The binding site on this target, a transcriptional regulator from Corynebacterium, poses a mixed chemical problem. Aromatic and aliphatic side chains lie among charged groups and loop backbone, so a binder must cover nonpolar surface without burying polar atoms that have no partner. The binder is a 69-residue helical miniprotein. Every structure and every effect on binding described here is computed, and none is measured.

Target sequence: MPFGLRKCYAIPGSLDELRGPFDGMILLPQSIHWAKKGGSTVDLSTPGGRSIAYGAALGEGTLEQVCAIVNRDHLLGDWVAIPKSIRMTALWESRFDELERTLTDQQCAYYASFPNEF

Starting binder sequence: SIREIKKKAKEILNEIDNEDYKEYKKYLLEGLENEDYDDKKVLRRILEFLESQGKFDPEFSKEAYKVLQ

This is the structural model for those sequences.
């Protein structure tokens, strides 16, 4: 098994569970964001801020963190641009038809076939 | 060594010219310099990003993943 395929990701059952703030400043937990003290804030009103916040939440977050940080409408609009692994992309695109497809059906089937246990 | 892996990661990240990722690249580079954070988690995030961008270097990735295990 390729090394990058062993990581597990929290994925909600429905995109409607993604209830993060649409804009404004948000403080990211130190468990998913490298900050020195007291955490770090990012600006969800900017694409750069969303890339940092969503990349951290989708890549490292618990289910609660993902749902509290990621906004459904911005996820749909930003999907292609959000920095993410191929395996994470495959897991989400294979489950949610609303997301713009960046992988073929065969890629999704392959990369999503490895166990995703928390 | 982890020092050599970090140096190479910086070089490869700097090869990415996409302006859309300027802020994210800065964030990744800051993670490598953060003494209070786990270097292995930062390196894993960098490797995942490089793979997504087609900047895959097989020899570098092989050595980096040995450190991450």
């Amino acid at each position: 098994m390729p090394f990058g395929l062993r990581k597990c990701y929290a994925i909600p059952g429905s995109l409607d569970e993604l209830r993060g703030p649409f804009d404004g400043m948000i403080l990211l937990p130190q468990s998913i964001h490298w900050a020195k003290k007291g955490g770090s804030t990012v600006d969800l009103s900017t694409p750069g801020g969303r890339s940092i916040a969503y990349g951290a939440a989708l890549g490292e977050g618990t289910l609660e963190q993902v749902c509290a940080i990621v906004n459904r409408d911005h996820l749909l609009g930003d999907w292609v641009a959000i920095p993410k692994s191929i395996r994470m992309t495959a897991l989400w695109e294979s489950r949610f038809d609303e997301l713009e497809r960046t992988l073929t059906d065969q890629q999704c089937a392959y990369y999503a076939s490895f166990p995703n246990e928390f | 060594s982890i020092r050599e892996i970090k140096k190479k990661a910086k070089e490869i990240l700097n090869e990415i010219d996409n302006e859309d990722y300027k802020e994210y690249k800065k964030y990744l580079l800051e993670g490598l310099e953060n003494e209070d954070y786990d270097d292995k988690k930062v390196l894993r995030r960098i490797l995942e990003f490089l793979e997504s961008q087609g900047k895959f270097d097989p020899e570098f990735s092989k050595e980096a993943y040995k450190v991450l295990q």

In the starting model, binder helices 2 and 3 and the loop between them surround target W34. Helix 2 also covers target I52, helix 3 reaches target K7, E60 and P83, and helix 4 meets target F3. All edits are in the binder, and each candidate is compared with its parent, the best design up to that point.

## Candidate 1

Y24F+Y27A+R45W alters helices 2 and 3. In the parent, Y24 rests on target I52 and P83, Y27 covers target H33, W34 and I52, and R45 lies against target W34 and E60. Predicted binding is much weaker, and the model cannot place the binder reliably. Lost nonpolar contact at 27, or a rigid ring replacing a flexible cation at 45, could be responsible, but the edits cannot be separated.

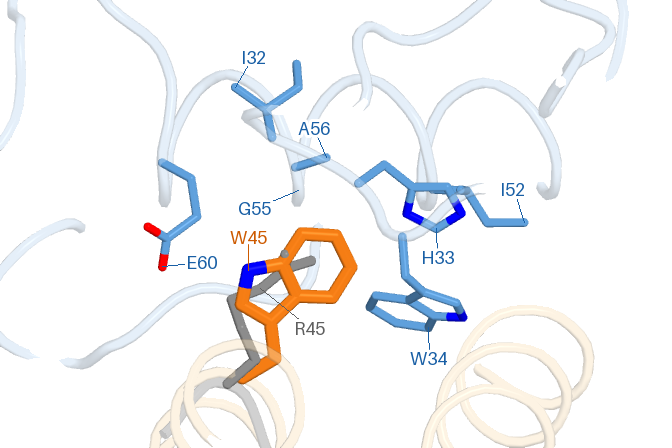
R45W is shown with target W34, I52 and E60; in the close-ups, the old side chain is gray, the new one orange and target residues blue. Throughout, dashed lines are the polar contacts of just the one model drawn; the discussion ignores those that don't recur across predictions.

## Candidate 2

In D36M+K41V+E48K, loop residue D36 only grazes target K36, and K41 in helix 3 has no stable partner. E48, in the same helix, forms a salt bridge with target K7 and touches target S85. The candidate comes out far behind in the prediction, with no dependable binding geometry. Charge reversal is a plausible cause, since it would put a lysine next to target K7.

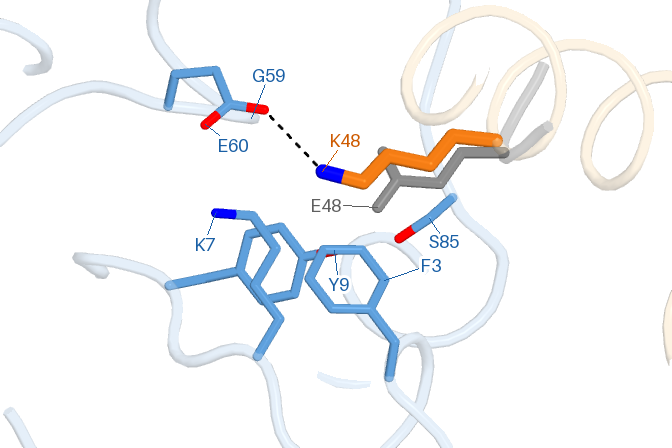
E48K is shown with target K7, Y9, E60 and S85.

## Candidate 3

L28V+E48L shortens a helix 2 leucine that contacts target W34 and makes the partner of target K7 nonpolar. By the model, this design is less likely to bind, and its placement is uncertain. Valine may not reach the tryptophan, while leucine at 48 can neither pair with a charge nor accept a hydrogen bond.

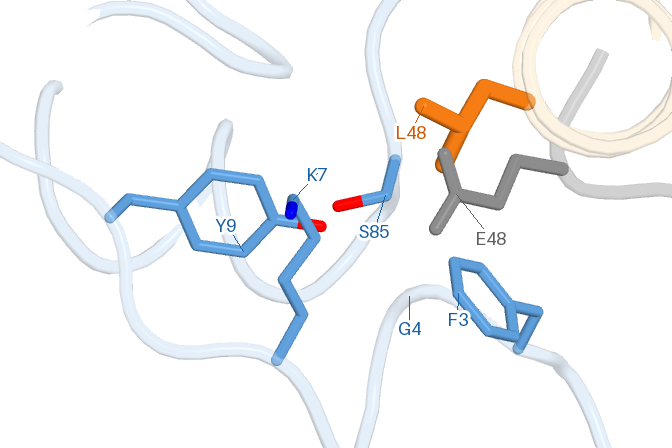
E48L is shown with target K7, Y9 and S85.

## Candidate 4

Y65F removes the hydroxyl from the helix 4 tyrosine that leans on target F3. Predicted binding is essentially unchanged, so the parent stays. F65 lies against target R6, binder L47 picks up target F3, and hydrogen bonds are gained and lost elsewhere. The hydroxyl appears dispensable.

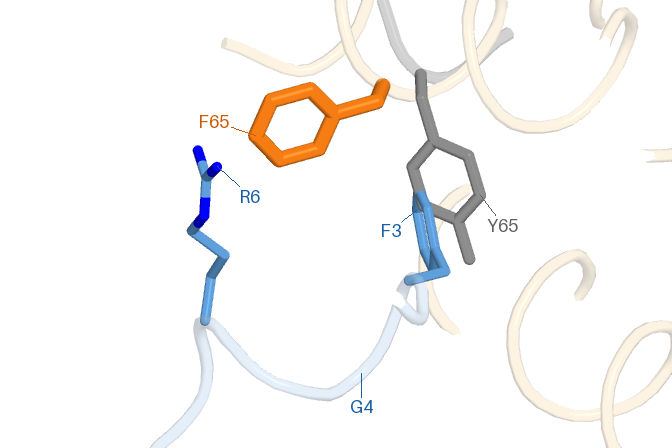
Y65F is shown with target F3, G4 and R6.

## Candidate 5

G31N+K41Q+E48K changes a helix 2 glycine at the edge of target W34, the unengaged K41, and the glutamate paired with target K7. The result is far inferior by the score, and no convincing complex emerges. Sharing E48K with candidate 2 strengthens the suspicion that positive charge is unwelcome there, although asparagine at 31 may also crowd the tryptophan.

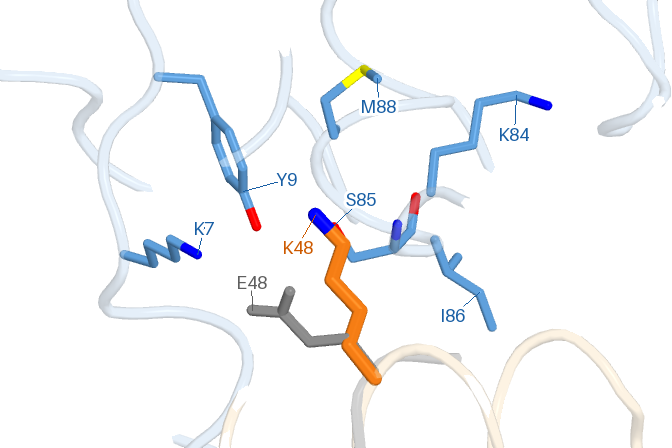
E48K, with the variant laid onto the earlier design's pose, is shown with target K7, Y9 and S85.

## Candidate 6

Y65I+Q69E replaces the ring on target F3 and adds an acid at the terminal residue, which has no lasting target contact. The candidate finishes about level in the prediction and is not adopted. I65 still touches target F3, joined by binder L47 and F56, while E69 stays free. Position 65 does not seem to need an aromatic ring.

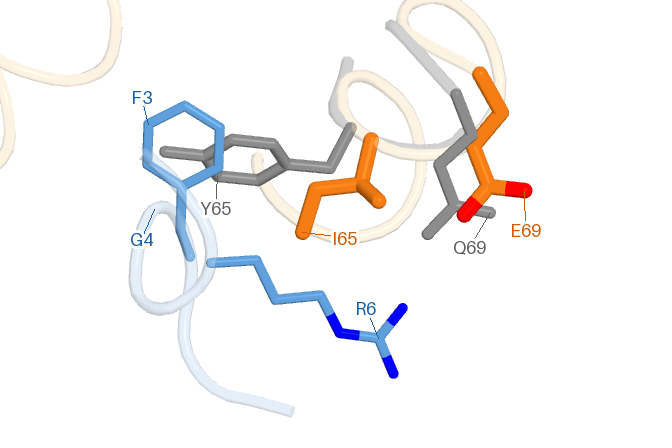
Y65I+Q69E is shown with target F3, G4 and R6.

## Candidate 7

D20Q+N34D+Y65D edits two loops and helix 4. D20 has no regular partner, N34 brushes target W34, A35 and K36, and Y65 contacts target F3. Together the edits are predicted to strengthen binding, and this design becomes the parent. Q20 now meets target A81, D34 remains peripheral, and D65 retains contact with target F3. The new acids may suit a surface bearing target R6 and K36, but no single edit can be credited.

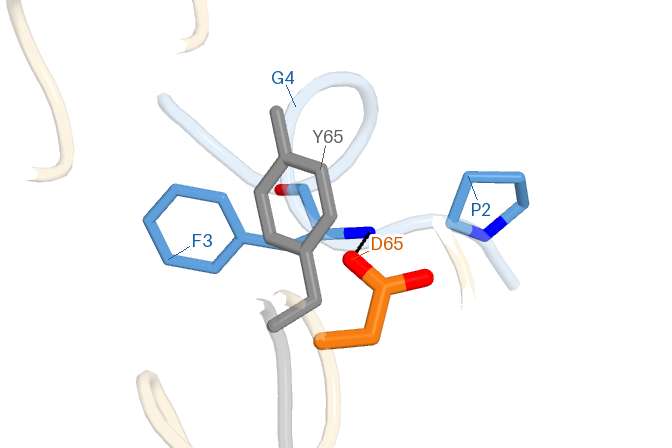
Y65D is shown with target P2, F3 and G4.

## Candidate 8

A64V+D65Y enlarges a helix 4 residue that does not engage the target and restores tyrosine in place of the aspartate on target F3. By the model, binding is about as likely as before, and the parent is retained. Y65 touches target F3 and G4, while V64 gains no partner. Unless valine masks a difference, Y65D alone probably does not explain the preceding gain.

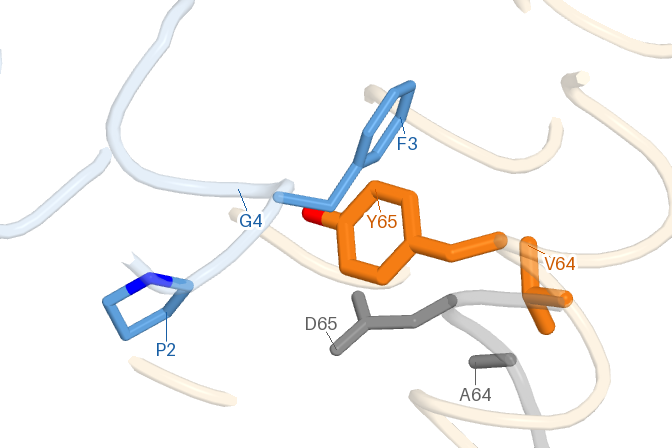
A64V+D65Y is shown with target P2, F3 and G4.

## Candidate 9

Y37A+K41I acts on the loop and the adjoining part of helix 3. In the current parent, Y37 lies on target H33 and W34, and K41 donates a hydrogen bond to the backbone of target S31. Predicted binding is much stronger, and both edits are carried forward.

A37 keeps the contact with target W34, and I41 packs against target W34 and E60. Binder Y21 and Y24 also gain contacts. A smaller loop residue and a nonpolar neighbor may together fit the tryptophan more closely. The gain comes despite loss of the salt bridge from binder E48 to target K7, so that pair is apparently not essential.

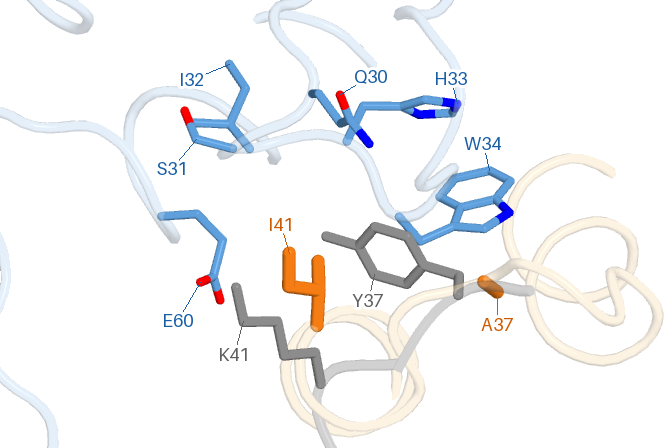
Y37A+K41I is shown with target S31, H33, W34 and E60.

## Candidate 10

I41V+E48Y trims the isoleucine on target W34 and E60 and replaces E48, which now hydrogen-bonds to target Y9 and touches target S85. The pair is predicted to weaken binding greatly. V41 keeps target W34 but no longer reaches E60. Y48 trades target Y9 for G59, K84 and a hydrogen bond to E60, while binder R45 loses target G59 and E60. The ring may displace the arginine, though the shorter residue at 41 could also contribute.

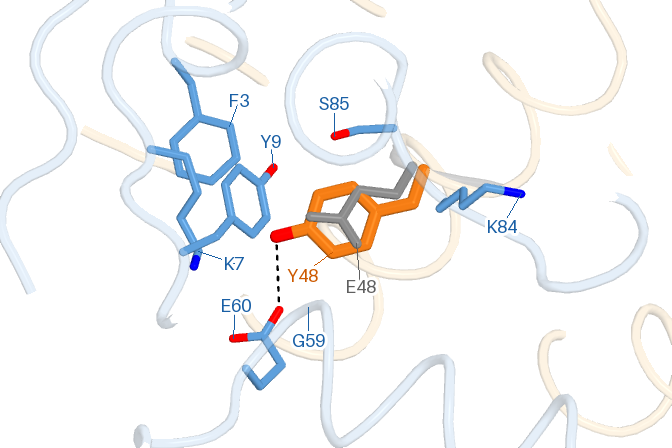
E48Y is shown with target Y9, G59, E60, K84 and S85.

## Candidate 11

Y27V replaces the helix 2 tyrosine that hydrogen-bonds to target H33 and covers target H33, W34 and I52. This candidate comes out ahead in the prediction and is the new parent. V27 gives up the histidine, keeps both nonpolar contacts and forms a backbone hydrogen bond to target W34. Binder D34 and R45 bond to the backbone of target A35 and I32, respectively. The edit stands alone, so the gain belongs to it, probably because a compact side chain lets this target loop settle against the binder.

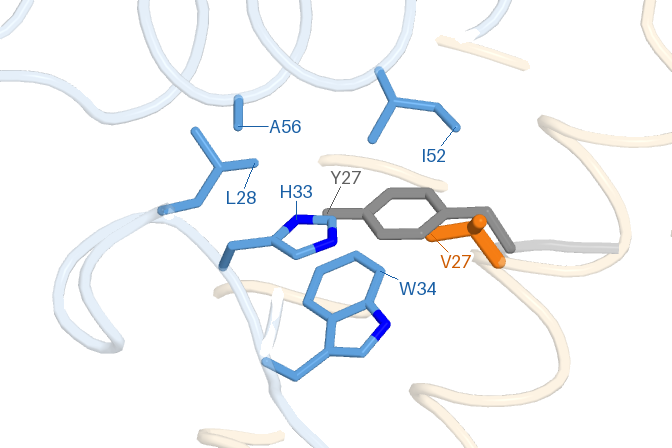
Y27V is shown with target H33, W34 and I52.

## Candidate 12

G31A+E33M+D34V makes the end of helix 2 and the next loop more hydrophobic. G31 and E33 only skim target W34 and K36, respectively, and D34 bonds to the backbone of target A35. By the model, the design is far less likely to bind. A31 presses on target W34, M33 finds no partner, and V34 loses the hydrogen bond. Binder E23 and Y24 both leave target I52, suggesting that even a methyl group at 31 may shift the helix, though the lost bond may matter too.

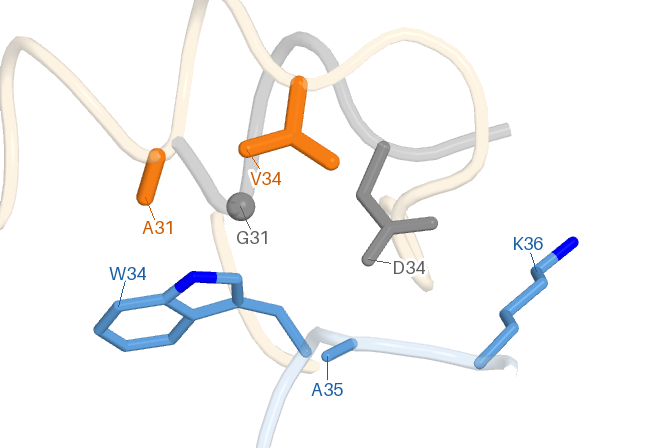
G31A+D34V is shown with target W34, A35 and K36.

## Candidate 13

G31M+S52G enlarges the glycine beside target W34 and removes a helix 3 side chain that touches target P83. The score rates it far inferior, and the model settles on no reliable arrangement. Methionine may not fit beside the tryptophan, and glycine at 52 may both cost a contact and loosen the helix.

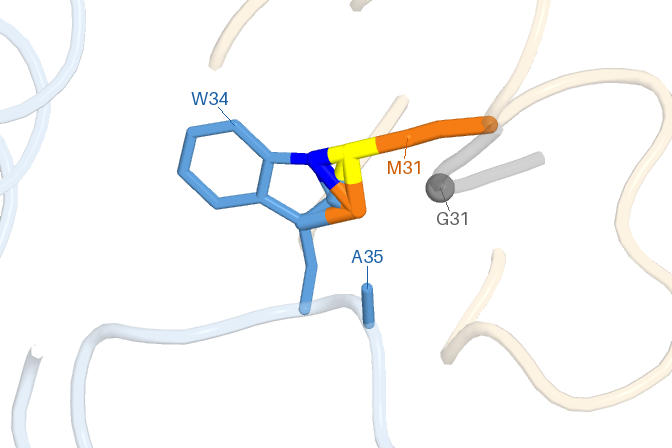
G31M is shown with target W34 and A35.

## Candidate 14

Y21I+L28V+G31W changes two neighbors of target W34 and the loop residue Y21, which hydrogen-bonds to the backbone of target A81 and rests on A81 and P83. The candidate falls far behind in the prediction, without a well-defined complex. Isoleucine cannot supply the tyrosine's hydrogen bond, and tryptophan at 31 again adds bulk where room seems scarce.

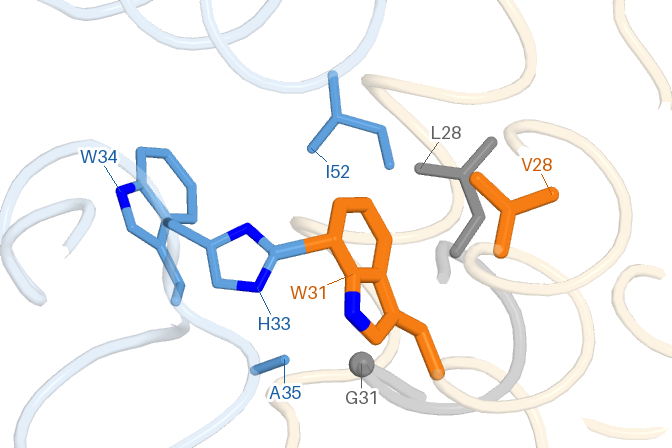
L28V+G31W is shown with target H33, W34 and I52.

## Candidate 15

L47S puts a small polar residue in place of the helix 3 leucine on target F3. This edit alone is predicted to weaken binding sharply. S47 has no persistent target contact, and binder E48 now sits near the like-charged target E60. The leucine probably supplies important hydrophobic cover for the phenylalanine and may also support the binder's fold.

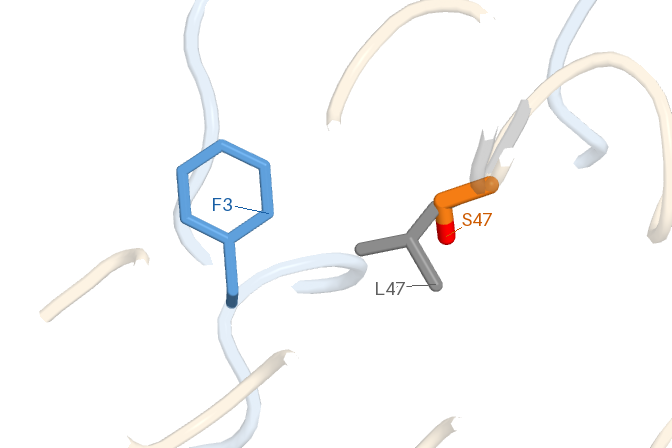
L47S is shown with target F3.

## Candidate 16

D34L+A37L replaces the loop aspartate bonded to target A35 and the alanine on target W34. Predicted binding is far weaker. Both leucines touch target W34, and L34 also reaches target K36, but the hydrogen bond disappears and binder I41 loses target W34 and E60. Added loop bulk seems to displace a more useful contact.

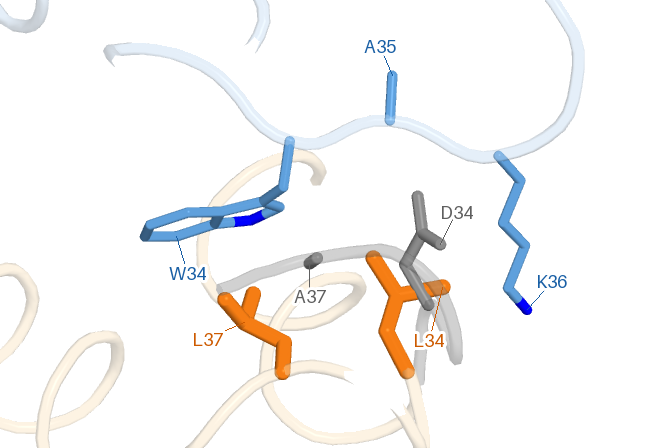
D34L+A37L is shown with target W34, A35 and K36.

## Candidate 17

N18D+V27F changes a loop residue with no consistent target contact and the valine on target W34 and I52. The candidate is inferior by the score. D18 remains unengaged, while F27 adds contact with target H33. The hydrogen bonds from binder positions 27, 34 and 45 to target W34, A35 and I32 are lost. This fits the preference for valine over a ring seen in candidate 11, although N18D is not tested separately.

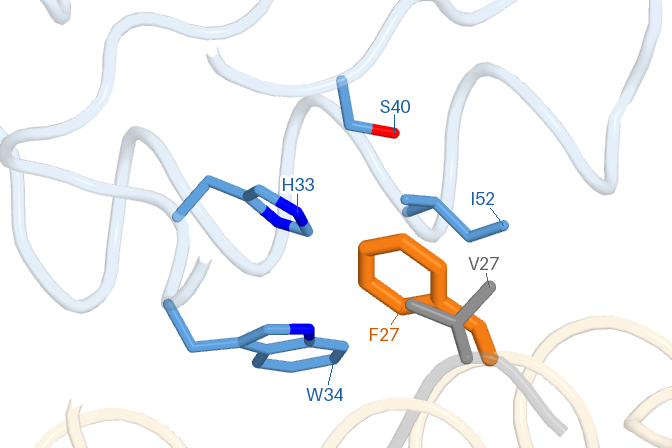
V27F is shown with target H33, W34 and I52.

## The resulting design

Candidate 11 is the best design overall, carrying D20Q+Y27V+N34D+Y37A+K41I+Y65D. Its predicted binding is much stronger than that of the starting binder, and its interface is modelled with confidence.

Final binder sequence: SIREIKKKAKEILNEIDNEQYKEYKKVLLEGLEDEDADDKIVLRRILEFLESQGKFDPEFSKEADKVLQ

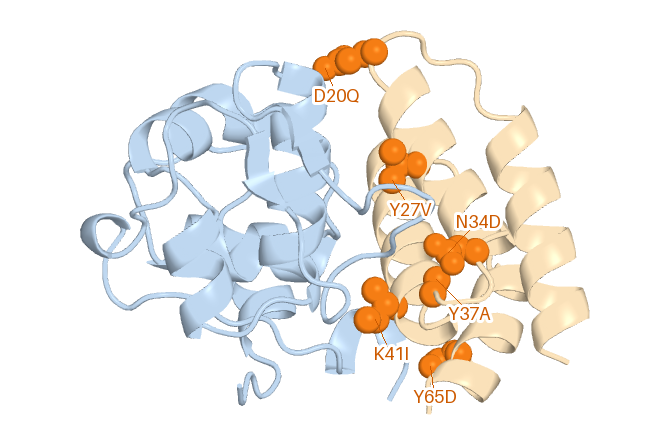
The whole final complex is shown with the target in pale blue, the binder in pale orange and side chains that differ from the start as orange spheres.

## What the target asks of a binder

The predictions favor a close, largely aliphatic enclosure of target W34, built from binder V27, L28, A37, I41 and V42, with glycine at 31. Polar groups secure the surrounding loop, with binder D34 and R45 bonding to the backbone of target A35 and I32. Target F3 calls for a hydrophobic partner such as binder L47. Binder Y21, Y24, F49 and S52 cover target P83, and Y24 also covers target I52, though their individual contributions are untested.

Glutamate is favored at binder position 48, near target Y9 and S85. Position 65 is tolerant, accepting aromatic, aliphatic and acidic residues, even though D65 pairs with target R6 in the final model.

The predictions argue most directly against tyrosine at binder position 27 and a small polar residue at 47. On the less certain evidence of combined edits, they also disfavor any side chain at 31, shortening L28 or I41, hydrophobic residues at 34, bulk at 37, and lysine, leucine or tyrosine at 48. Around target W34, they favor a close fit over additional hydrophobic bulk.